The target was a DUF2789 domain-containing protein from Pseudomonadota.

Target sequence: MEPVDHDMCELFAQLGLPSEPDAVRDFIRRHRPLASGVQLHEASLWTPAQAALLRDALQQDSDWAGVVDRLNAALHP

Starting nanobody, numbered sequentially along the chain: QVQLQESGGGLVQAGGSLRLSCAASGNTFYYGLMGWYRQAPGKEREFVAAILSPRLKAYADSVKGRFTISRDNAKNTVYLQMNSLKPEDTAVYYCASQNDKYWGQGTQVTVSS

Modelled complex:
């Protein structure tokens, strides 16, 4: 299981999800792996606002691009 | 508990502009992701815009380039600047927070030709 860092917990808090390290770890464990060909933002576990932001974070030069990339990797081991 | 209050809706001619405000109150839950949705008569509610940080915002394709979301953390208020309005933008606009758990009552925007 990949380690959960402070920036990942902060992302979850900002998205309105349970954000304690154990909660973040459980979220990743429960939802990994995303099906082949399913992109991070396409997963059915996000609200429309969450999905749109996750998609654009990987495409934009944003402060969150790195942590969103790590979340994507964690869900596509 | 989070309470959300929208304001700034009204009647405007096509090509005009409006600025919607969503004031958030409540000590526990007005941080993080804020979003705007809209619902026109006979249609499903649809995503319009969201903000996580000043440098991470997202928009529906139909409004990109015309609408701008922003946040004033000192006032706990999120804004939607709507420019170049079209009749198809006519809808009730809602703000939402905290994983879409909390919603405002909505503000009517009507764009006449």
């Amino acid at each position: 299981m990949e380690p959960v860092d402070h920036d990942m917990c902060e992302l979850f808090a900002q998205l309105g999800l349970p954000s304690e390290p154990d909660a973040v770890r459980d979220f990743i464990r429960r939802h990994r792996p995303l099906a082949s060909g399913v992109q991070l933002h396409e997963a059915s576990l996000w609200t429309p606002a969450q999905a749109a932001l996750l998609r654009d974070a990987l495409q934009q030069d944003s402060d969150w691009a790195g942590v969103v990339d790590r979340l994507n990797a964690a869900l596509h081991p | 508990q989070v309470q959300l209050q929208e304001s700034g809706g009204g009647l405007v001619q096509a090509g005009g502009s409006l600025r919607l405000s969503c004031a958030a109150s409540g000590n526990t839950f007005y941080y993080g992701l804020m979003g705007w949705y809209r619902q026109a008569p006979g249609k499903e509610r649809e995503f319009v815009a969201a903000i996580l940080s000043p440098r991470l915002k997202a928009y529906a394709d139909s409004v990109k380039g015309r609408f701008t979301i922003s946040r004033d953390n000192a006032k706990n208020t999120v804004y939607l600047q709507m420019n170049s309005l079209k009749p198809e933008d006519t809808a009730v606009y809602y703000c939402a927070s905290q994983n879409d758990k909390y919603w405002g009552q909505g503000t009517q925007v009507t764009v006449s030709s």

All the structures and binding effects here were predicted by computer, not measured.

In round one, R55K was predicted to be neutral for binding. The nanobody's Arg55, in CDR2, had formed a salt bridge with target Asp63, whereas lysine rested against target Asp61. Losing that bridge seemed to cost little, and the starting design remained the running best.

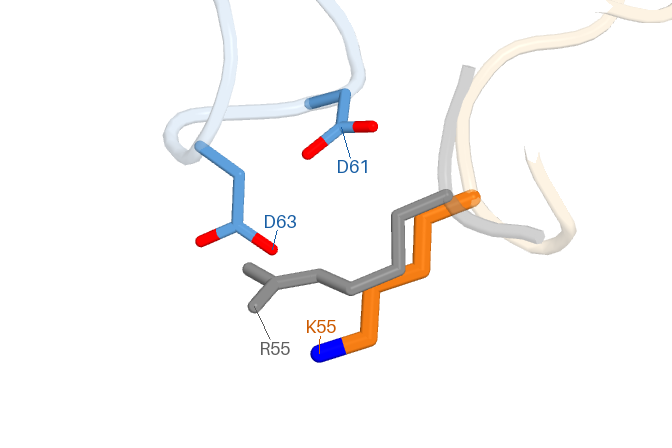
R55K near target Asp61 and Asp63, with the old side chain gray, the new one orange and target residues blue. In every panel, a dashed line is a polar contact in that particular model; the text goes by what most predictions agree on, which may be fewer bonds.

Let's talk about L56W, next door. It left predicted binding about the same. Leucine had nestled against target Leu53, Asp56, Ala57, Ser62 and Trp64. Tryptophan gave up Asp56 and Ser62, reached target Leu11 and Val68, and hydrogen-bonded to the Leu53 backbone, while binder Leu52 lost touch with Trp64. The gains and losses may have canceled out, and leucine stayed.

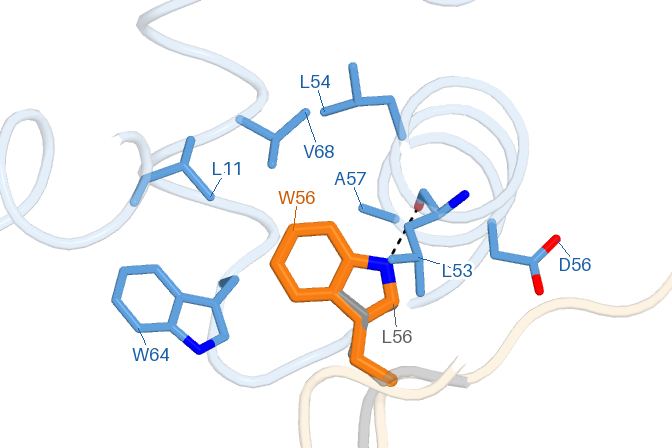
L56W among target Leu11, Leu53, Ala57, Trp64 and Val68.

Round three brought S53D, also in CDR2, and the predicted direction for binding was upward. Serine and aspartate both only grazed target Trp64, so direct contacts did not explain the gain. Elsewhere, binder Gly32 gained a backbone hydrogen bond to target Gln14 and binder Gln98 met target Gly16, suggesting an indirect effect. S53D entered the running best.

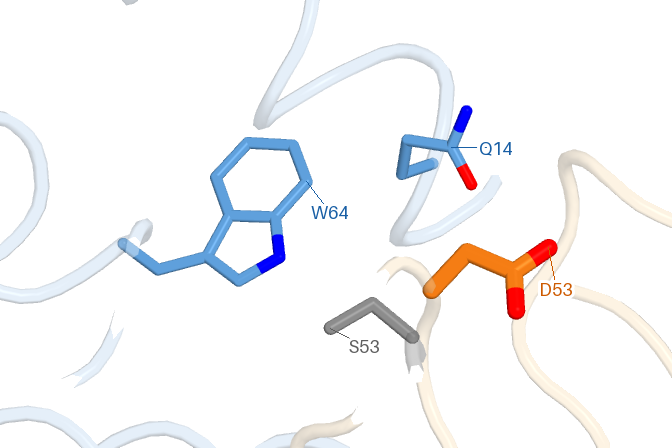
S53D with target Gln14 and Trp64.

L33R+Y59T was computed to be strongly unfavorable for binding. In CDR1, Leu33 had shared a backbone hydrogen bond with target Gln14 and lain against Leu15, Ala49, Gln50 and Leu53, while CDR2's Tyr59 only brushed the target. The variant yielded no reliable bound structure and was dropped. Putting a charge in that largely nonpolar patch was a plausible cause, though neither substitution was tested alone.

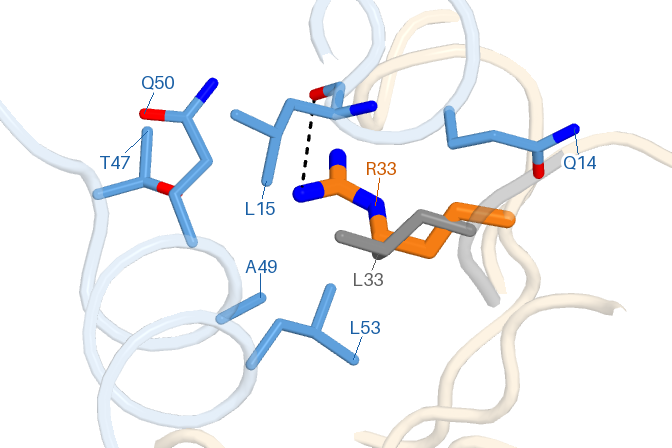
L33R among target Gln14, Leu15, Ala49, Gln50 and Leu53.

Consider G32L+N99H, spanning CDR1 and CDR3. It hurt predicted binding. Leucine lost glycine's backbone hydrogen bond to target Gln14. Histidine kept asparagine's bond to target Gln50 and touched Thr47, but gave up the backbone bond with Leu15 and the contact with Gly16, which binder Gln98 also lost. Either substitution could have loosened the hold on this stretch of the target, and neither was kept.

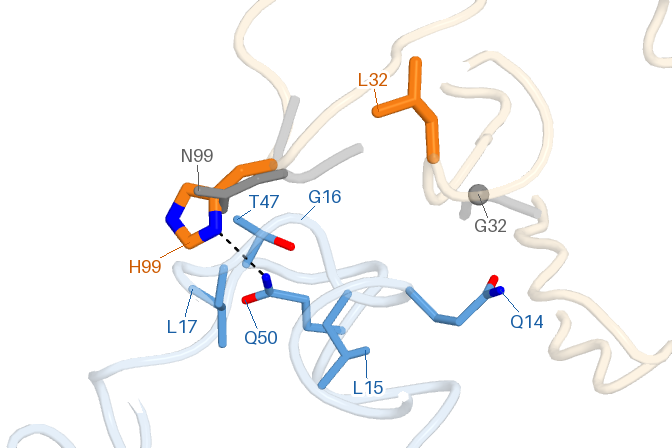
G32L+N99H near target Gln14, Leu15, Gly16, Thr47 and Gln50.

For A50L+P54E, both in CDR2, predicted binding went sharply downward. The binder's small Ala50 had sat against target Ala49 and Leu53, while its Pro54 had no consistent partner. The variant could not be placed on the target with confidence and was discarded. Leucine may have been too bulky, or replacing proline with glutamate may have unsettled the loop.

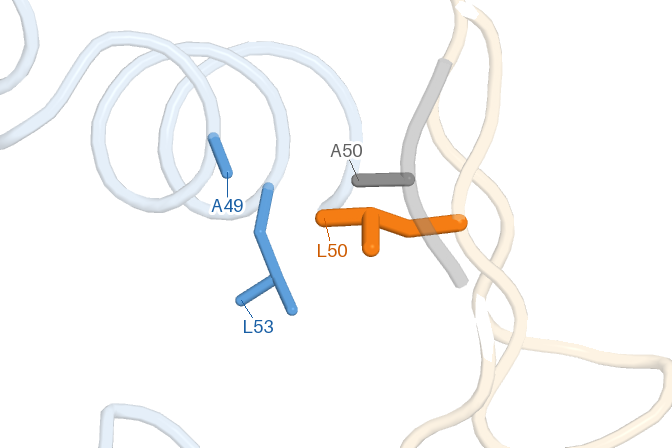
A50L beside target Ala49 and Leu53.

In round seven, A58S was favorable for modelled binding. Alanine at this CDR2 position had touched target Ala52 and Leu53. Serine preserved those contacts and added hydrogen bonds to the target's Ala52 backbone and Asp56. A hydroxyl apparently suited this spot because it reached polar partners while adding little bulk. A58S joined S53D in the running best.

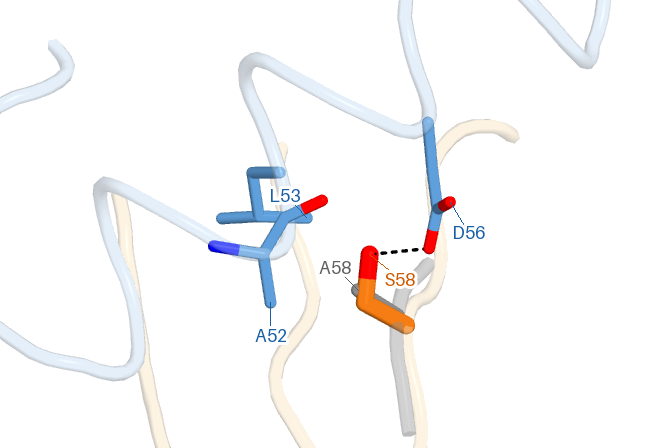
A58S beside target Ala52, Leu53 and Asp56.

Let's turn to Y31D, in CDR1. It made no real difference to predicted binding. Tyrosine and aspartate alike only skimmed target Gln14, which probably explained why such different side chains were interchangeable. The running best kept Tyr31.

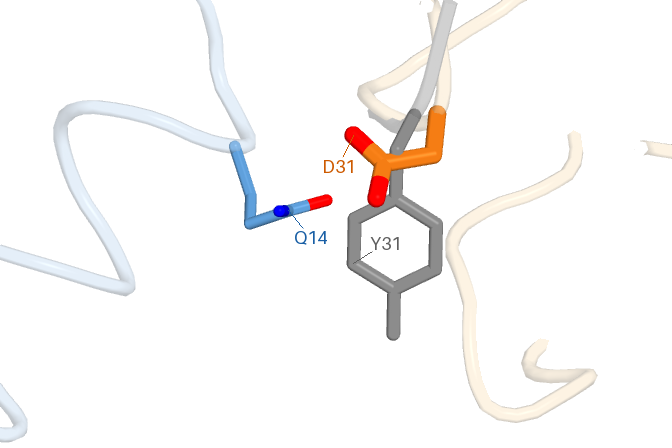
Y31D next to target Gln14.

Round nine tried L56Y, and computed binding headed steeply downward. Tyrosine retained leucine's contacts with target Leu53, Asp56, Ala57 and Trp64, added Ser62, and hydrogen-bonded to the Leu53 and Ala57 backbones. Those contacts did not explain the drop. Nor did size alone, since the larger tryptophan had been tolerated, albeit in the starting design. Leu56 stayed.

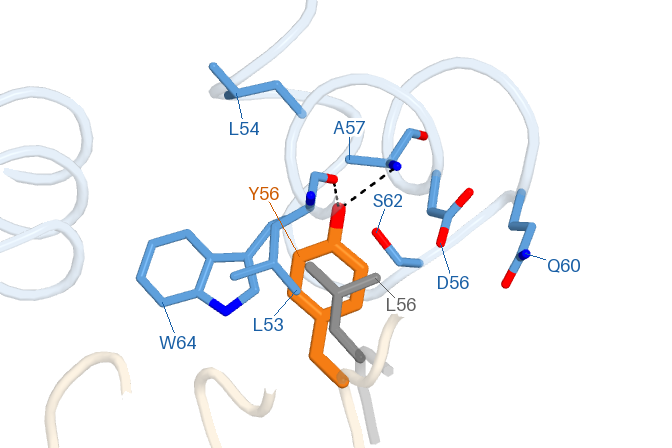
L56Y among target Leu53, Asp56, Ala57, Ser62 and Trp64.

L33Y was predicted to be favorable for binding. Tyrosine maintained this CDR1 position's backbone bond with target Gln14 and its packing against Ala49, Gln50 and Leu53, while picking up Leu15 and a hydrogen bond to Thr47. Binder Asn99 also shifted from target Gly16 to Leu17. The aromatic ring plausibly filled the patch more fully than leucine had, and L33Y was carried forward.

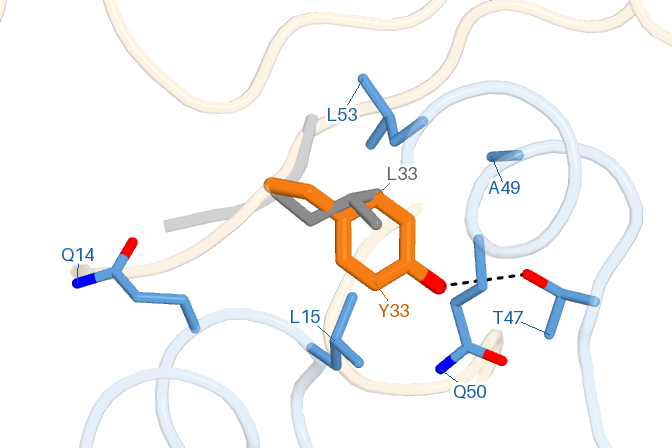
L33Y among target Gln14, Leu15, Thr47, Ala49, Gln50 and Leu53.

Now take G35R, also in CDR1. It badly hurt predicted binding. Glycine had made only glancing contact with target Ala49, and with arginine no dependable complex emerged. A glycine with few contacts does not necessarily mark spare room, and there may have been none here for a long, charged side chain. Gly35 was retained.

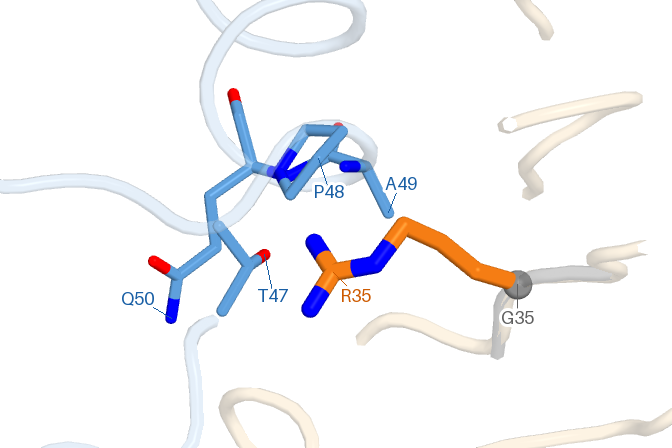
G35R laid onto the earlier design's pose, near target Thr47, Pro48, Ala49 and Gln50.

With L56G in round twelve, the predicted direction was far downward. Glycine removed the side chain that had lain against target Leu53, Asp56, Ala57 and Trp64, and the bound arrangement became uncertain. Lost hydrophobic packing, perhaps with a floppier CDR2, was the likely reason. The running best was unchanged.

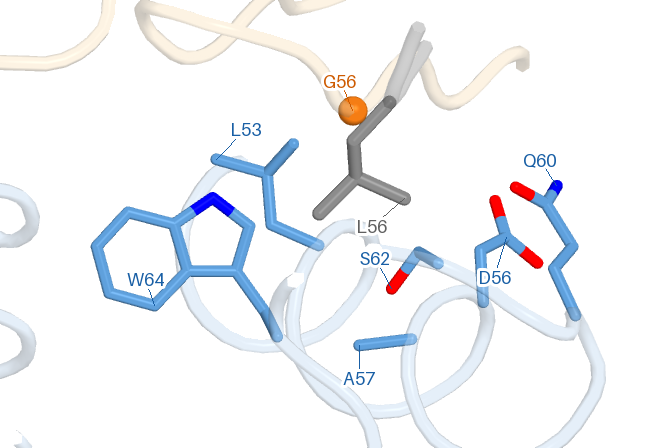
L56G among target Leu53, Asp56, Ala57 and Trp64.

L52M+Q98G was favorable for computed binding. In CDR2, methionine touched the same target residues as leucine: Gln14, Leu53 and Trp64. In CDR3, glutamine had scarcely reached target Leu15 and Gly16, and glycine just brushed Gly16. Binder Tyr31 gained a backbone hydrogen bond to target Gln14. Flexible methionine may have fitted better, or glycine may have let the loops settle, but the credit could not be divided. Both entered the running best.

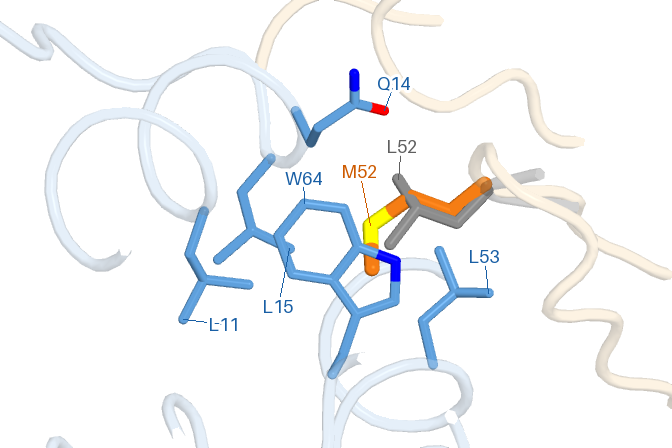
L52M among target Leu11, Gln14, Leu15, Leu53 and Trp64.

Let's look at L56E+N99F. It hurt modelled binding severely. Glutamate put a charge where leucine had met target Leu53, Ala57, Trp64 and the acidic Asp56. Phenylalanine lacked the polar side chain with which binder Asn99 had bonded to target Gln50. Either could have done the damage, and there was no trustworthy structure to inspect. The pair was set aside.

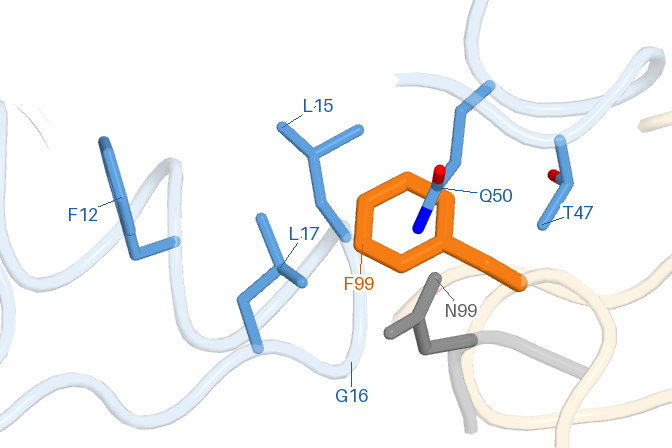
N99F laid onto the earlier design's pose, near target Leu15, Gly16, Leu17 and Gln50.

Round fifteen tested N99T, and predicted binding moved a long way downward. Asparagine had leaned on target Leu17 and hydrogen-bonded to Gln50, whereas threonine touched only Gly16. Binder Ala50 also lost contact with target Ala49. Threonine is polar too, but its shorter, branched side chain probably could not span the gap. Asn99 stayed.

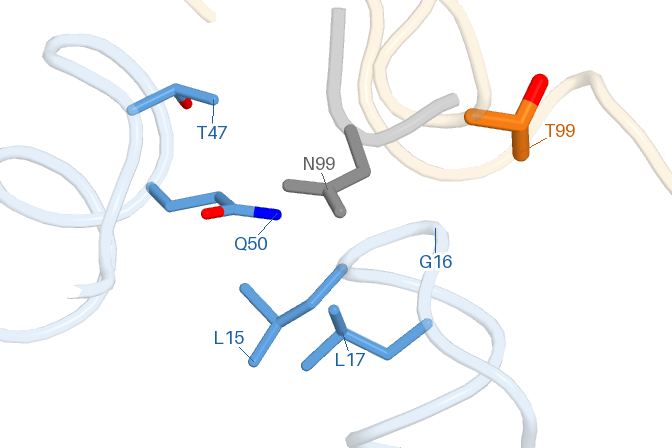
N99T near target Gly16, Leu17 and Gln50.

M52A was predicted to be highly unfavorable for binding. Alanine still touched target Gln14 but no longer reached Leu53 or Trp64. The backbone bonds from binder Tyr31 to target Gln14 and from binder Asp53 to target Trp64 disappeared as well. New contacts, including a bond from binder Tyr33 to target Thr47, did not compensate for what was probably a hollow in the hydrophobic packing. Met52 was kept.

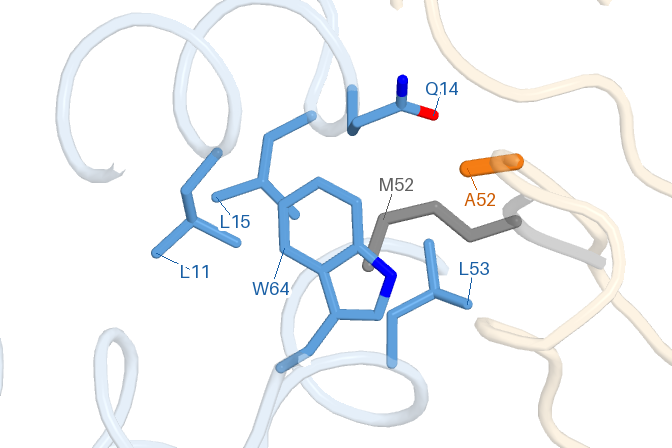
M52A among target Gln14, Leu53 and Trp64.

The overall best design came from round thirteen and carried L33Y+L52M+S53D+A58S+Q98G. It was predicted to bind far better than the starting nanobody, with a confidently modelled interface.

Final sequence: QVQLQESGGGLVQAGGSLRLSCAASGNTFYYGYMGWYRQAPGKEREFVAAIMDPRLKSYADSVKGRFTISRDNAKNTVYLQMNSLKPEDTAVYYCASGNDKYWGQGTQVTVSS

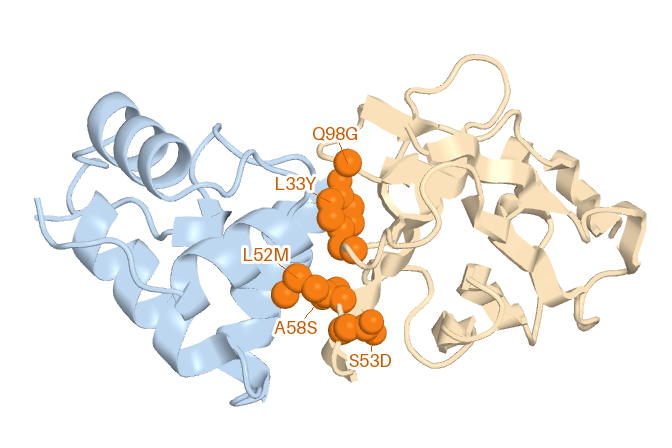
The whole final complex, with the target pale blue, the binder pale orange and the side chains that differ from the start as orange spheres.

So what did this target want from a binder? The predictions favored hydrophobic cover for the surface around its Ala49, Leu53 and Trp64. On the nanobody, that meant tyrosine at 33, a long nonpolar side chain such as methionine at 52, and leucine at 56, where tryptophan was tolerated without gain. Binder Ala50 and the framework residues Tyr37 and Phe47 extended the packing along the target helix bearing Ala49, though the framework pair was never varied.

Around that core, the predictions favored polar side chains with suitable reach: binder Ser58 for target Asp56 and the Ala52 backbone, and binder Asn99 for target Gln50. Backbone hydrogen bonds tied CDR1 to target Gln14. Aspartate was preferred to serine at binder position 53, for unclear reasons, and Gly98 was only shown to be useful in company with Met52. Binder positions 31 and 55 were indifferent to the substitutions tried.

The predictions argued against shrinking binder positions 52 or 56 to alanine or glycine respectively, and against arginine at 35, tyrosine at 56 or threonine at 99. Charges at 33 or 56 and extra bulk at 32, 50 or 99 also looked risky, though that evidence came only from paired substitutions.